Scientist: The target is a thiamine-binding protein from Intrasporangium, with this sequence: MLIAFSVAPTVAADDTGSVSDAVASAIRLVRESGLPHRTDAMFTTVEGEWDECMALVKRCCDVIAEVSPRVGLVLKADIRPGFTGELDGKLERLEAALERQDG

The starting binder is a nanobody, numbered sequentially along its chain: EVQLVESGGGLVQAGGFLRLSCELRGSSSSSYAMAWFRQAPGKEREFVAGMDVSTIYAEFVKGRFTISRDNAKSTVYLQMSSLKPEDTAIYFCARGVLLRRLLNPENINYWGRGTQVTVSS

Here is the predicted structure of the unmutated complex.
Amino acid sequence: MLIAFSVAPTVAADDTGSVSDAVASAIRLVRESGLPHRTDAMFTTVEGEWDECMALVKRCCDVIAEVSPRVGLVLKADIRPGFTGELDGKLERLEAALERQDG
Amino acid sequence: EVQLVESGGGLVQAGGFLRLSCELRGSSSSSYAMAWFRQAPGKEREFVAGMDVSTIYAEFVKGRFTISRDNAKSTVYLQMSSLKPEDTAIYFCARGVLLRRLLNPENINYWGRGTQVTVSS
Repeated sequence: MLIAFSVAPTVAADDTGSVSDAVASAIRLVRESGLPHRTDAMFTTVEGEWDECMALVKRCCDVIAEVSPRVGLVLKADIRPGFTGELDGKLERLEAALERQDG
Repeated sequence: EVQLVESGGGLVQAGGFLRLSCELRGSSSSSYAMAWFRQAPGKEREFVAGMDVSTIYAEFVKGRFTISRDNAKSTVYLQMSSLKPEDTAIYFCARGVLLRRLLNPENINYWGRGTQVTVSS
């Protein structure tokens, strides 16, 4: 399955250093998880099994919660049993469809 | 730089007790999954116990070992009891993110140097 998520801390203006460290730690958790992933300007997308993805998202939220009294989570899941390689495959299929329409 | 430092190994009589410690240096451990592995002479590393918010134990443990952590000290413990000669091995601490992935040592990028446990009959 694919999960795209974003974790937003609620911070006072005078504690931006601790928040930056917490965000970096959350990004490190994703990178060290061993799951295929891609981070863009708004979201981190991860591919894995349900329990793995949700455990990773929970850990990311927990790291932010250590320095923020309130944590916002936005998450979208694309659940396709029996499919893998969707992180790149979805984009490749879209690009192929656009090329056919150009023709 | 992340370092894992094991201690607490040694020689002990069968039926005895040992407490292994693993200190994380250069990082906080509270958000990571931690595991203990062991390697007997001539064998592959095998999973012993691991934890995040939950715990997993290898079947051969059978309630004899307990994994725990002290986040204030960035330290993970393995309390070993009712030790048997077959528990003789080098014990390694490991760090990862997802507990289920730590069951396979090939998924682990952070290992300690190991501490020797020898159980005499």

Nothing here is measured experimentally; all structures and binding effects are computational predictions.

Would V97W be expected to raise or lower binding? The binder's Val97, in CDR3, sits against target Leu29, Glu32 and Ser33, and its backbone hydrogen-bonds to target Arg59.

Colleague: Lower it, most likely. The mutant has no reliable pose, so its contacts can't be read, but tryptophan may be too large for valine's place against the helix. The starting design remains the template on which mutations are made.

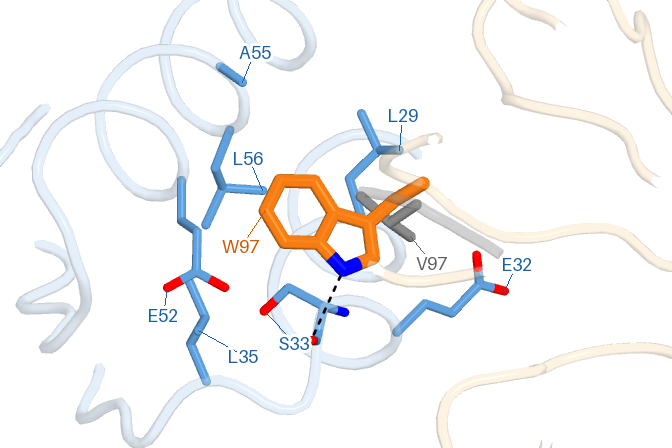
V97W near target Leu29, Glu32 and Ser33, with the old side chain gray, the new one orange and target residues blue. These views use one predicted model apiece and draw its polar contacts as dashes; the text counts only contacts that most of the models share.

Scientist: In the binder's CDR1, Ser29 has no lasting contact, Ser31 touches target Leu29, and Ala33 grazes target Arg59. Is it true that S29Y/S31T/A33P binds more poorly than the template?

Colleague: No, it is predicted to bind more strongly, and it becomes the template. Tyr29 lies against target Asp62, Ala65 and Glu66, with a backbone hydrogen bond to Glu66. Thr31's backbone bonds to target Arg59, and binder Pro33 and Tyr32 pack against that arginine. In CDR3, Arg95 loses its salt bridge to target Glu32, while Arg101 gains one to target Glu52. Broader coverage of the helix may help, though no single mutation can take the credit.

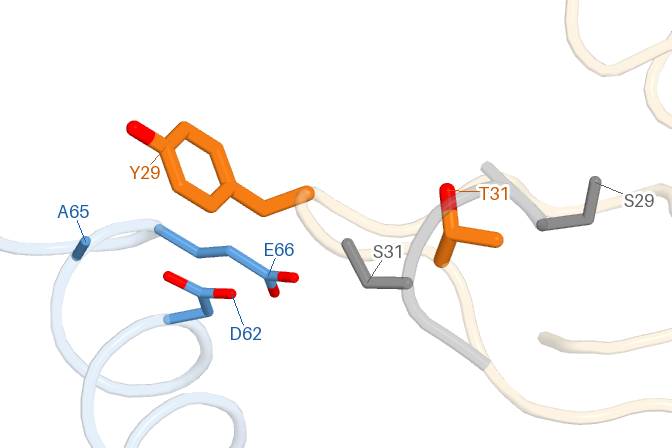
S31T and S29Y near target Asp62, Ala65 and Glu66, with the old binder laid onto the new pose.

Scientist: What's the verdict on Y110Q? In this template, the binder's Tyr110 in CDR3 has no stable contact with the target.

Colleague: Unfavorable: weaker predicted binding. Gln110 makes no steady contact either, and binder Tyr32 loses its packing on target Arg59. Any effect seems indirect.

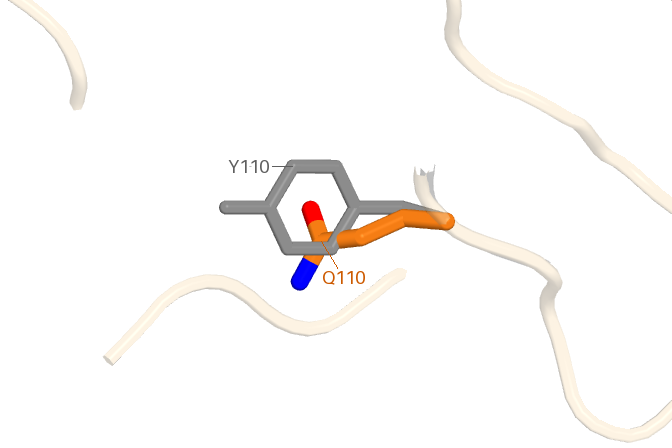
Y110Q, with no target residue close enough to draw.

Scientist: The binder's Ser28, in CDR1, only brushes target Glu66. Estimate whether S28F improves, impairs or maintains binding.

Colleague: It likely impairs it. Phe28 does pack against Glu66, so an added contact is not automatically a gain. A greasy ring may be a poor partner for that carboxylate.

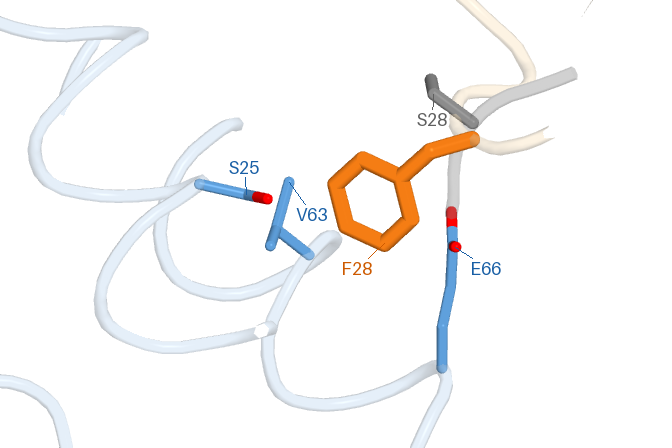
S28F near target Ser25, Val63 and Glu66, with the old binder laid onto the new pose.

Scientist: Tell me whether Y29S/V97P leaves binding better or worse. Binder Tyr29 covers target Asp62, Ala65 and Glu66, while Val97 meets target Leu29, Glu32, Ser33 and Arg59.

Colleague: Far worse, by prediction, and no dependable pose emerges. Proline has no backbone NH and restricts the loop's shape, which could disturb the backbone bond to Arg59. This pair alone can't assign blame, though.

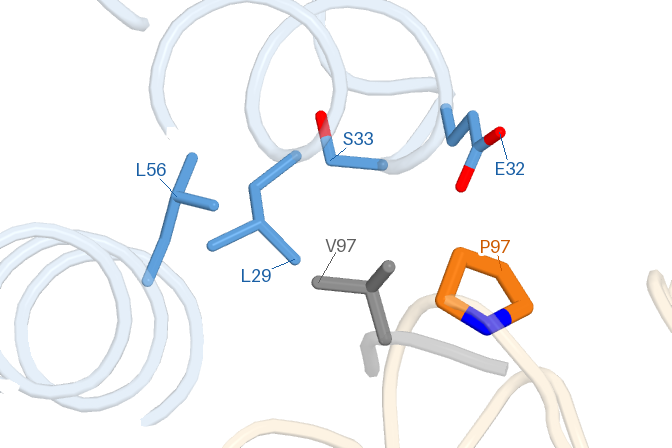
V97P near target Leu29, Glu32, Ser33 and Leu56.

Scientist: Determine whether binding rises after Y29S alone, which removes the binder's ring from target Asp62, Ala65 and Glu66.

Colleague: No, predicted binding stays about flat, and the template keeps Tyr29. Ser29 just grazes Glu66, and binder Thr31 loses its bond to target Arg59. The tyrosine's contacts seem dispensable here, which points to V97P as the main trouble in the previous mutant.

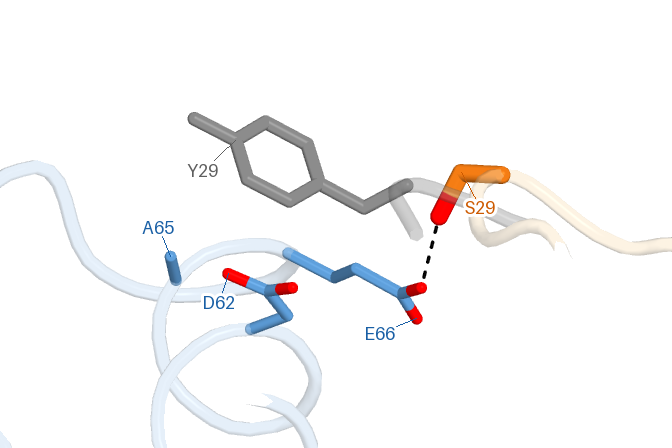
Y29S near target Asp62, Ala65 and Glu66.

Scientist: Would S28N/V97R be expected to raise or lower binding? Binder Ser28 skims target Glu66, and Val97 rests on target Leu29, Glu32 and Ser33.

Colleague: Lower it greatly, most likely, with no trustworthy pose. Arginine might look suited to Glu32, but it puts a long, charged chain in a seemingly snug spot. That fits the other Val97 replacements, although Asn28 may contribute.

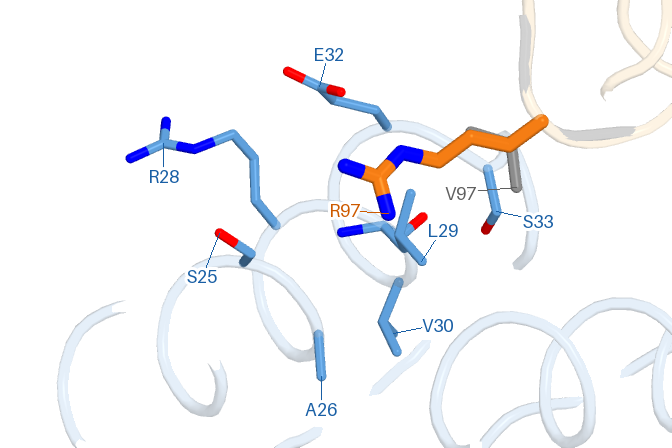
V97R near target Leu29, Glu32 and Ser33, with the mutant laid onto the template's pose.

Scientist: Neither Leu99 nor Tyr110 in the binder's CDR3 holds a steady target contact. Is it true that L99F/Y110Q binds more poorly?

Colleague: No, it is predicted to bind more strongly, and both mutations enter the template. Neither new residue settles on the target. Binder Arg101 gains a hydrogen bond to the backbone of target Gly34, while binder Pro33 and Asn109 lose packing. Since Y110Q alone was unfavorable, Phe99 or the combination probably helps, perhaps by shaping the loop.

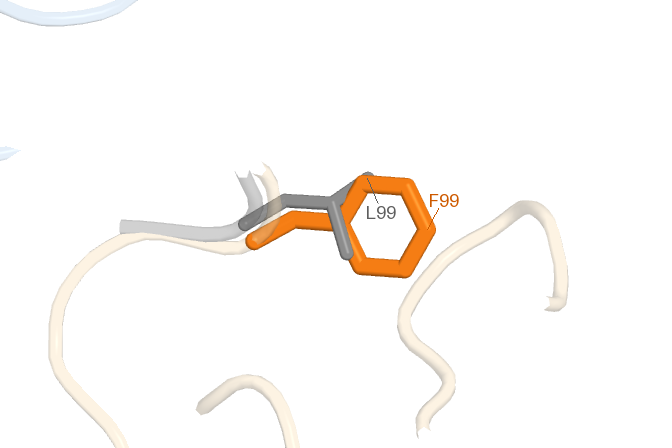
L99F, with no target residue close enough to draw.

Scientist: What's the verdict on V97L/L98N/R101P? Binder Val97 sits on target Leu29, Glu32 and Ser33, and Leu98 on Ser33, Leu35 and Glu52. Binder Arg101 bonds to target Gly34 and Glu52.

Colleague: Very unfavorable: much weaker predicted binding, and no credible pose. The mutant reshapes one hydrophobic contact, makes another polar and puts proline in CDR3. Any of these could be responsible.

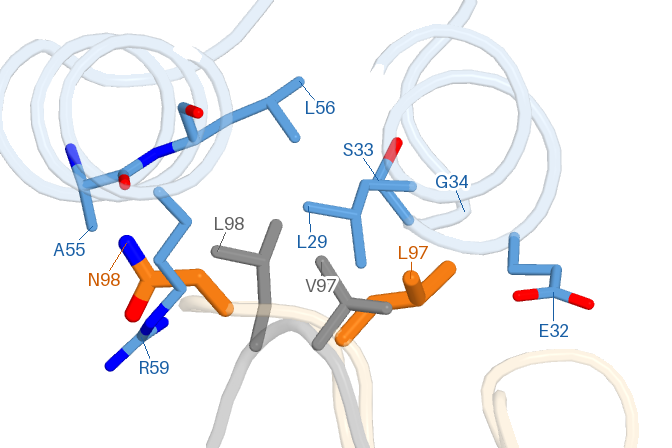
L98N and V97L near target Leu29, Glu32, Ser33 and Leu56, with the mutant laid onto the template's pose.

Scientist: The binder's Tyr32, in CDR1, packs against target Leu29 and Arg59. Estimate the effect of Y32R.

Colleague: It likely impairs binding severely. Arg32 hardly reaches either residue, and binder Tyr29 and Ser30 lose contacts with target Asp62, despite some new packing elsewhere. A ring presumably suits the leucine and the arginine's flat face, whereas a second positive charge would be repelled.

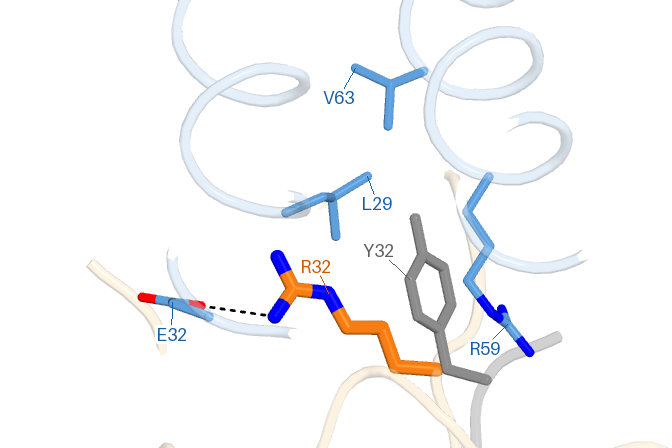
Y32R near target Leu29, Glu32, Arg59 and Val63.

Scientist: Tell me whether S27R leaves binding better or worse. The binder's Ser27, in CDR1, makes only glancing contact with target Glu66.

Colleague: Better, by prediction, so Arg27 joins the template. It too only brushes Glu66, so contacts don't explain the gain. A positive charge near this acidic stretch of helix may help at a distance.

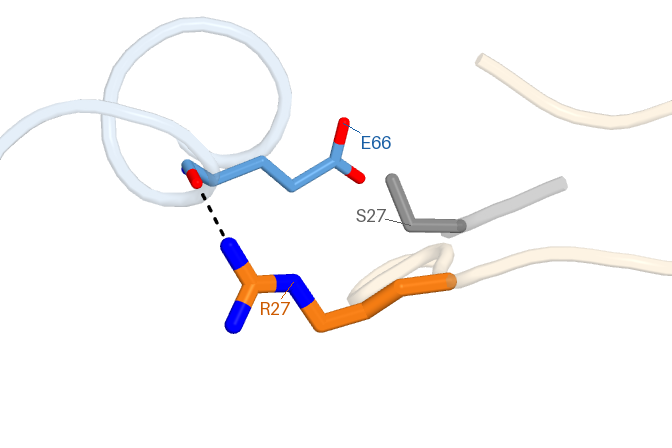
S27R near target Glu66.

Scientist: Determine whether binding rises after S28N/Y29G. Binder Ser28 grazes target Glu66, and Tyr29 spans target Asp62, Ala65 and Glu66.

Colleague: No, it is predicted to fall. Asn28 remains marginal, Gly29 has no lasting contact, and binder Ser30 stops packing on Asp62. Serine was tolerated at 29 in an earlier template, so glycine's flexibility or Asn28 may matter more than the missing ring.

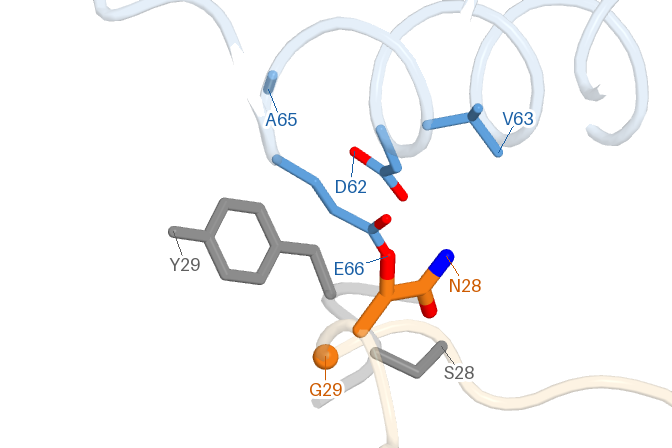
Y29G and S28N near target Asp62, Val63, Ala65 and Glu66.

Scientist: Would S28G/N107Q be expected to raise or lower binding? Binder Ser28 lies at the edge of target Glu66, and Asn107 in CDR3 packs against target Glu32.

Colleague: Lower it sharply, most likely. Gly28 has no steady contact, and Gln107 leaves Glu32 to skim target Ser33 and Gly34. Binder Arg95 regains its salt bridge to Glu32, but Tyr29 loses contacts with target Asp62, Ala65 and Glu66. A looser CDR1 or the longer amide could be at fault.

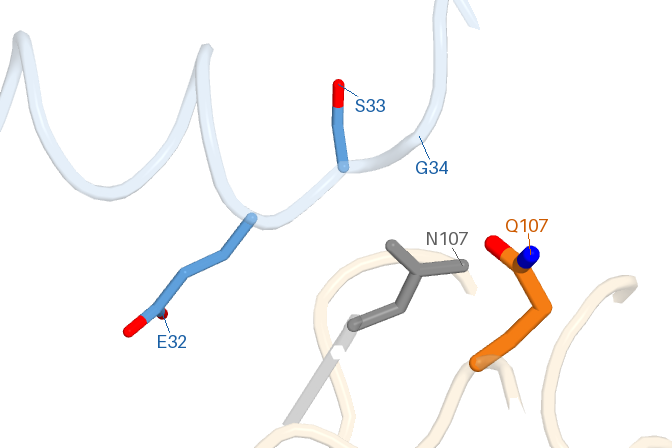
N107Q near target Glu32, Ser33 and Gly34.

Scientist: Binder Ser30 hydrogen-bonds to target Asp62, Asp52 in CDR2 forms a salt bridge with target Arg59, and Ile108 in CDR3 grazes target Glu32. Is it true that S30N/D52Q/I108H binds more poorly?

Colleague: Yes, far more poorly in the prediction, with no convincing pose. Neutral glutamine can't keep the salt bridge, and asparagine may fit less well beside Asp62, but the three effects can't be separated.

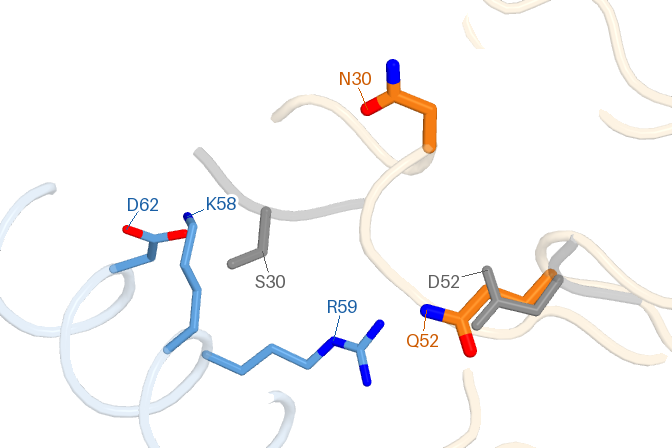
S30N and D52Q near target Lys58, Arg59 and Asp62, with the mutant laid onto the template's pose.

Scientist: What's the verdict on L98I/E106A? In CDR3, binder Leu98 nestles against target Ser33, Leu35 and Glu52, and Glu106 hardly touches target Glu32.

Colleague: Strongly unfavorable: much weaker predicted binding. Ile98 keeps those contacts and adds target Leu56, while Ala106 has no stable contact. However, the pose shifts, and binder Tyr29 loses its hold on target Asp62, Ala65 and Glu66. Either mutation might reposition CDR3 at CDR1's expense.

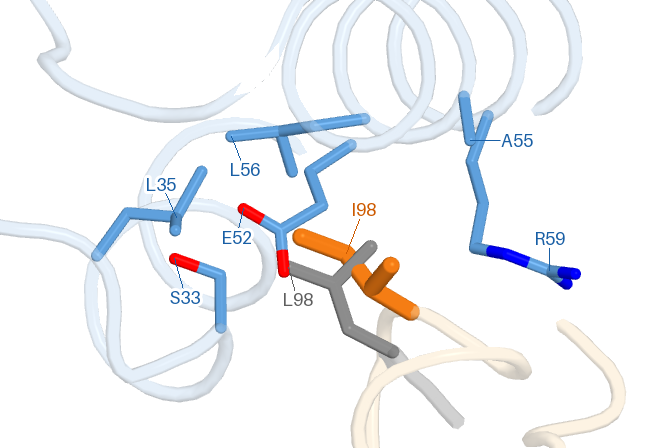
L98I near target Ser33, Leu35, Glu52 and Leu56.

Scientist: The binder's Arg101, in CDR3, has a salt bridge to target Glu52. Estimate whether R101F improves, impairs or maintains binding.

Colleague: It likely improves it, and this mutant becomes the template. Phe101 packs onto Gly34 and Leu35 in a target loop. Covering that nonpolar surface may be worth more than a salt bridge that competes with water.

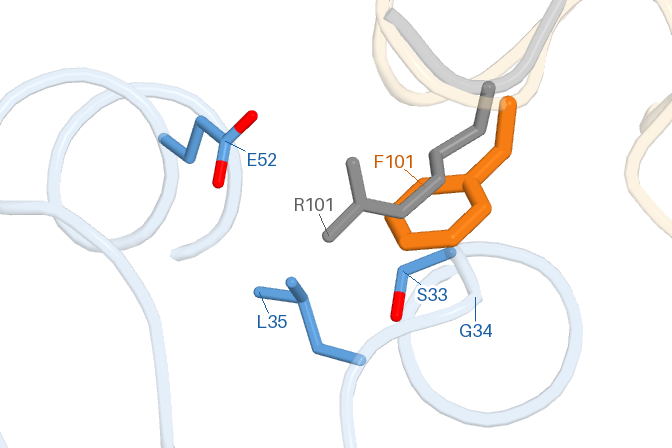
R101F near target Ser33, Gly34, Leu35 and Glu52.

Scientist: Tell me whether S30E leaves binding better or worse. The binder's Ser30 packs against target Asp62 and hydrogen-bonds to it.

Colleague: Worse, by prediction. Glu30 rests on target Arg59 instead, and binder Tyr29 loses its backbone bond to target Glu66. Replacing a small hydrogen-bond donor with a negative charge probably sits badly beside Asp62.

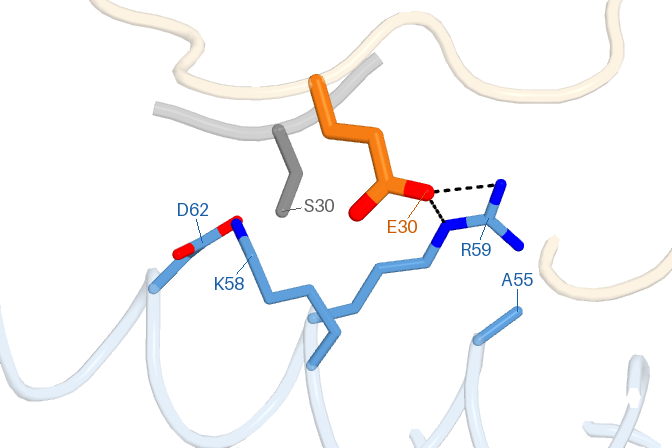
S30E near target Lys58, Arg59 and Asp62.

Scientist: Determine whether binding rises after Y29V/Y32F/F101Y. Binder Tyr29 covers target Asp62, Ala65 and Glu66, Tyr32 meets target Leu29 and Arg59, and Phe101 lies on target Gly34 and Leu35.

Colleague: No, it is expected to fall. Val29 retains only Asp62, while Phe32 keeps both partners. Tyr101 packs on Gly34 and hydrogen-bonds to its backbone but gives up Leu35. Reduced packing at 29 or 101 is a plausible cause, though neither is isolated.

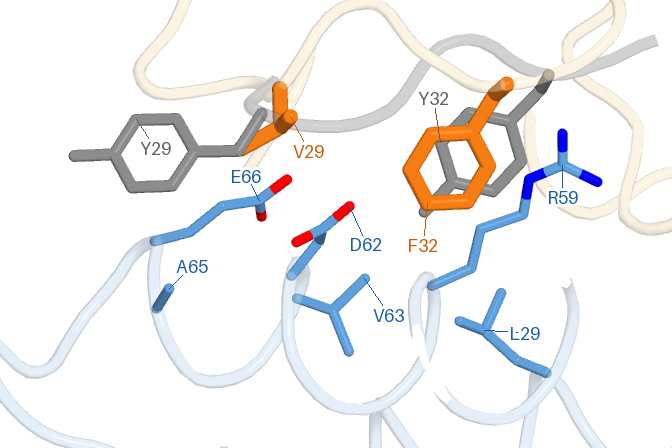
Y29V and Y32F near target Leu29, Arg59, Asp62, Ala65 and Glu66.

Scientist: Which design comes out best overall?

Colleague: The template carrying S27R/S29Y/S31T/A33P/L99F/R101F/Y110Q. It has a confidently modelled interface and is predicted to bind far better than the start. Its sequence is: EVQLVESGGGLVQAGGFLRLSCELRGRSYSTYPMAWFRQAPGKEREFVAGMDVSTIYAEFVKGRFTISRDNAKSTVYLQMSSLKPEDTAIYFCARGVLFRFLLNPENINQWGRGTQVTVSS

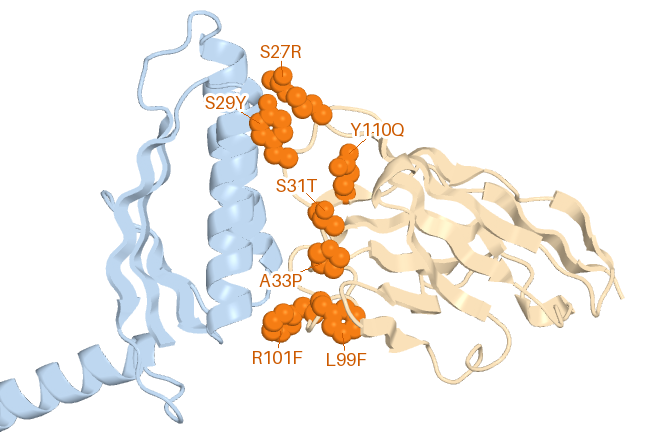
The whole final complex, with the target pale blue, the binder pale orange and side chains that differ from the start as orange spheres.

Scientist: What does this target want from a binder?

Colleague: In CDR3, the predictions favor compact Val97 against target Leu29, Glu32 and Ser33, with its backbone bonded to Arg59. They favor hydrophobic Leu98 and Phe101 around target Leu35. In the final model, binder Arg100 supplies the salt bridge to target Glu52, and the amides Asn107 and Asn109 hydrogen-bond to target Glu32.

In CDR1, they favor an aromatic ring at 32 against target Leu29 and Arg59, a small hydrogen-bond donor at 30 for target Asp62, and arginine at 27 beside target Glu66. Binder Thr31 adds a backbone bond to Arg59. Binder Tyr29 covers target Asp62, Ala65 and Glu66, although serine did about as well in an earlier template.

They disfavor a negative charge at binder position 30, arginine at 32 and phenylalanine at 28. Every mutant that replaces Ser28, Val97 or Leu98 fares worse, though most carry other mutations too. Extra contacts in one place are not favored when they come with a weaker grip by CDR1 on the target helix.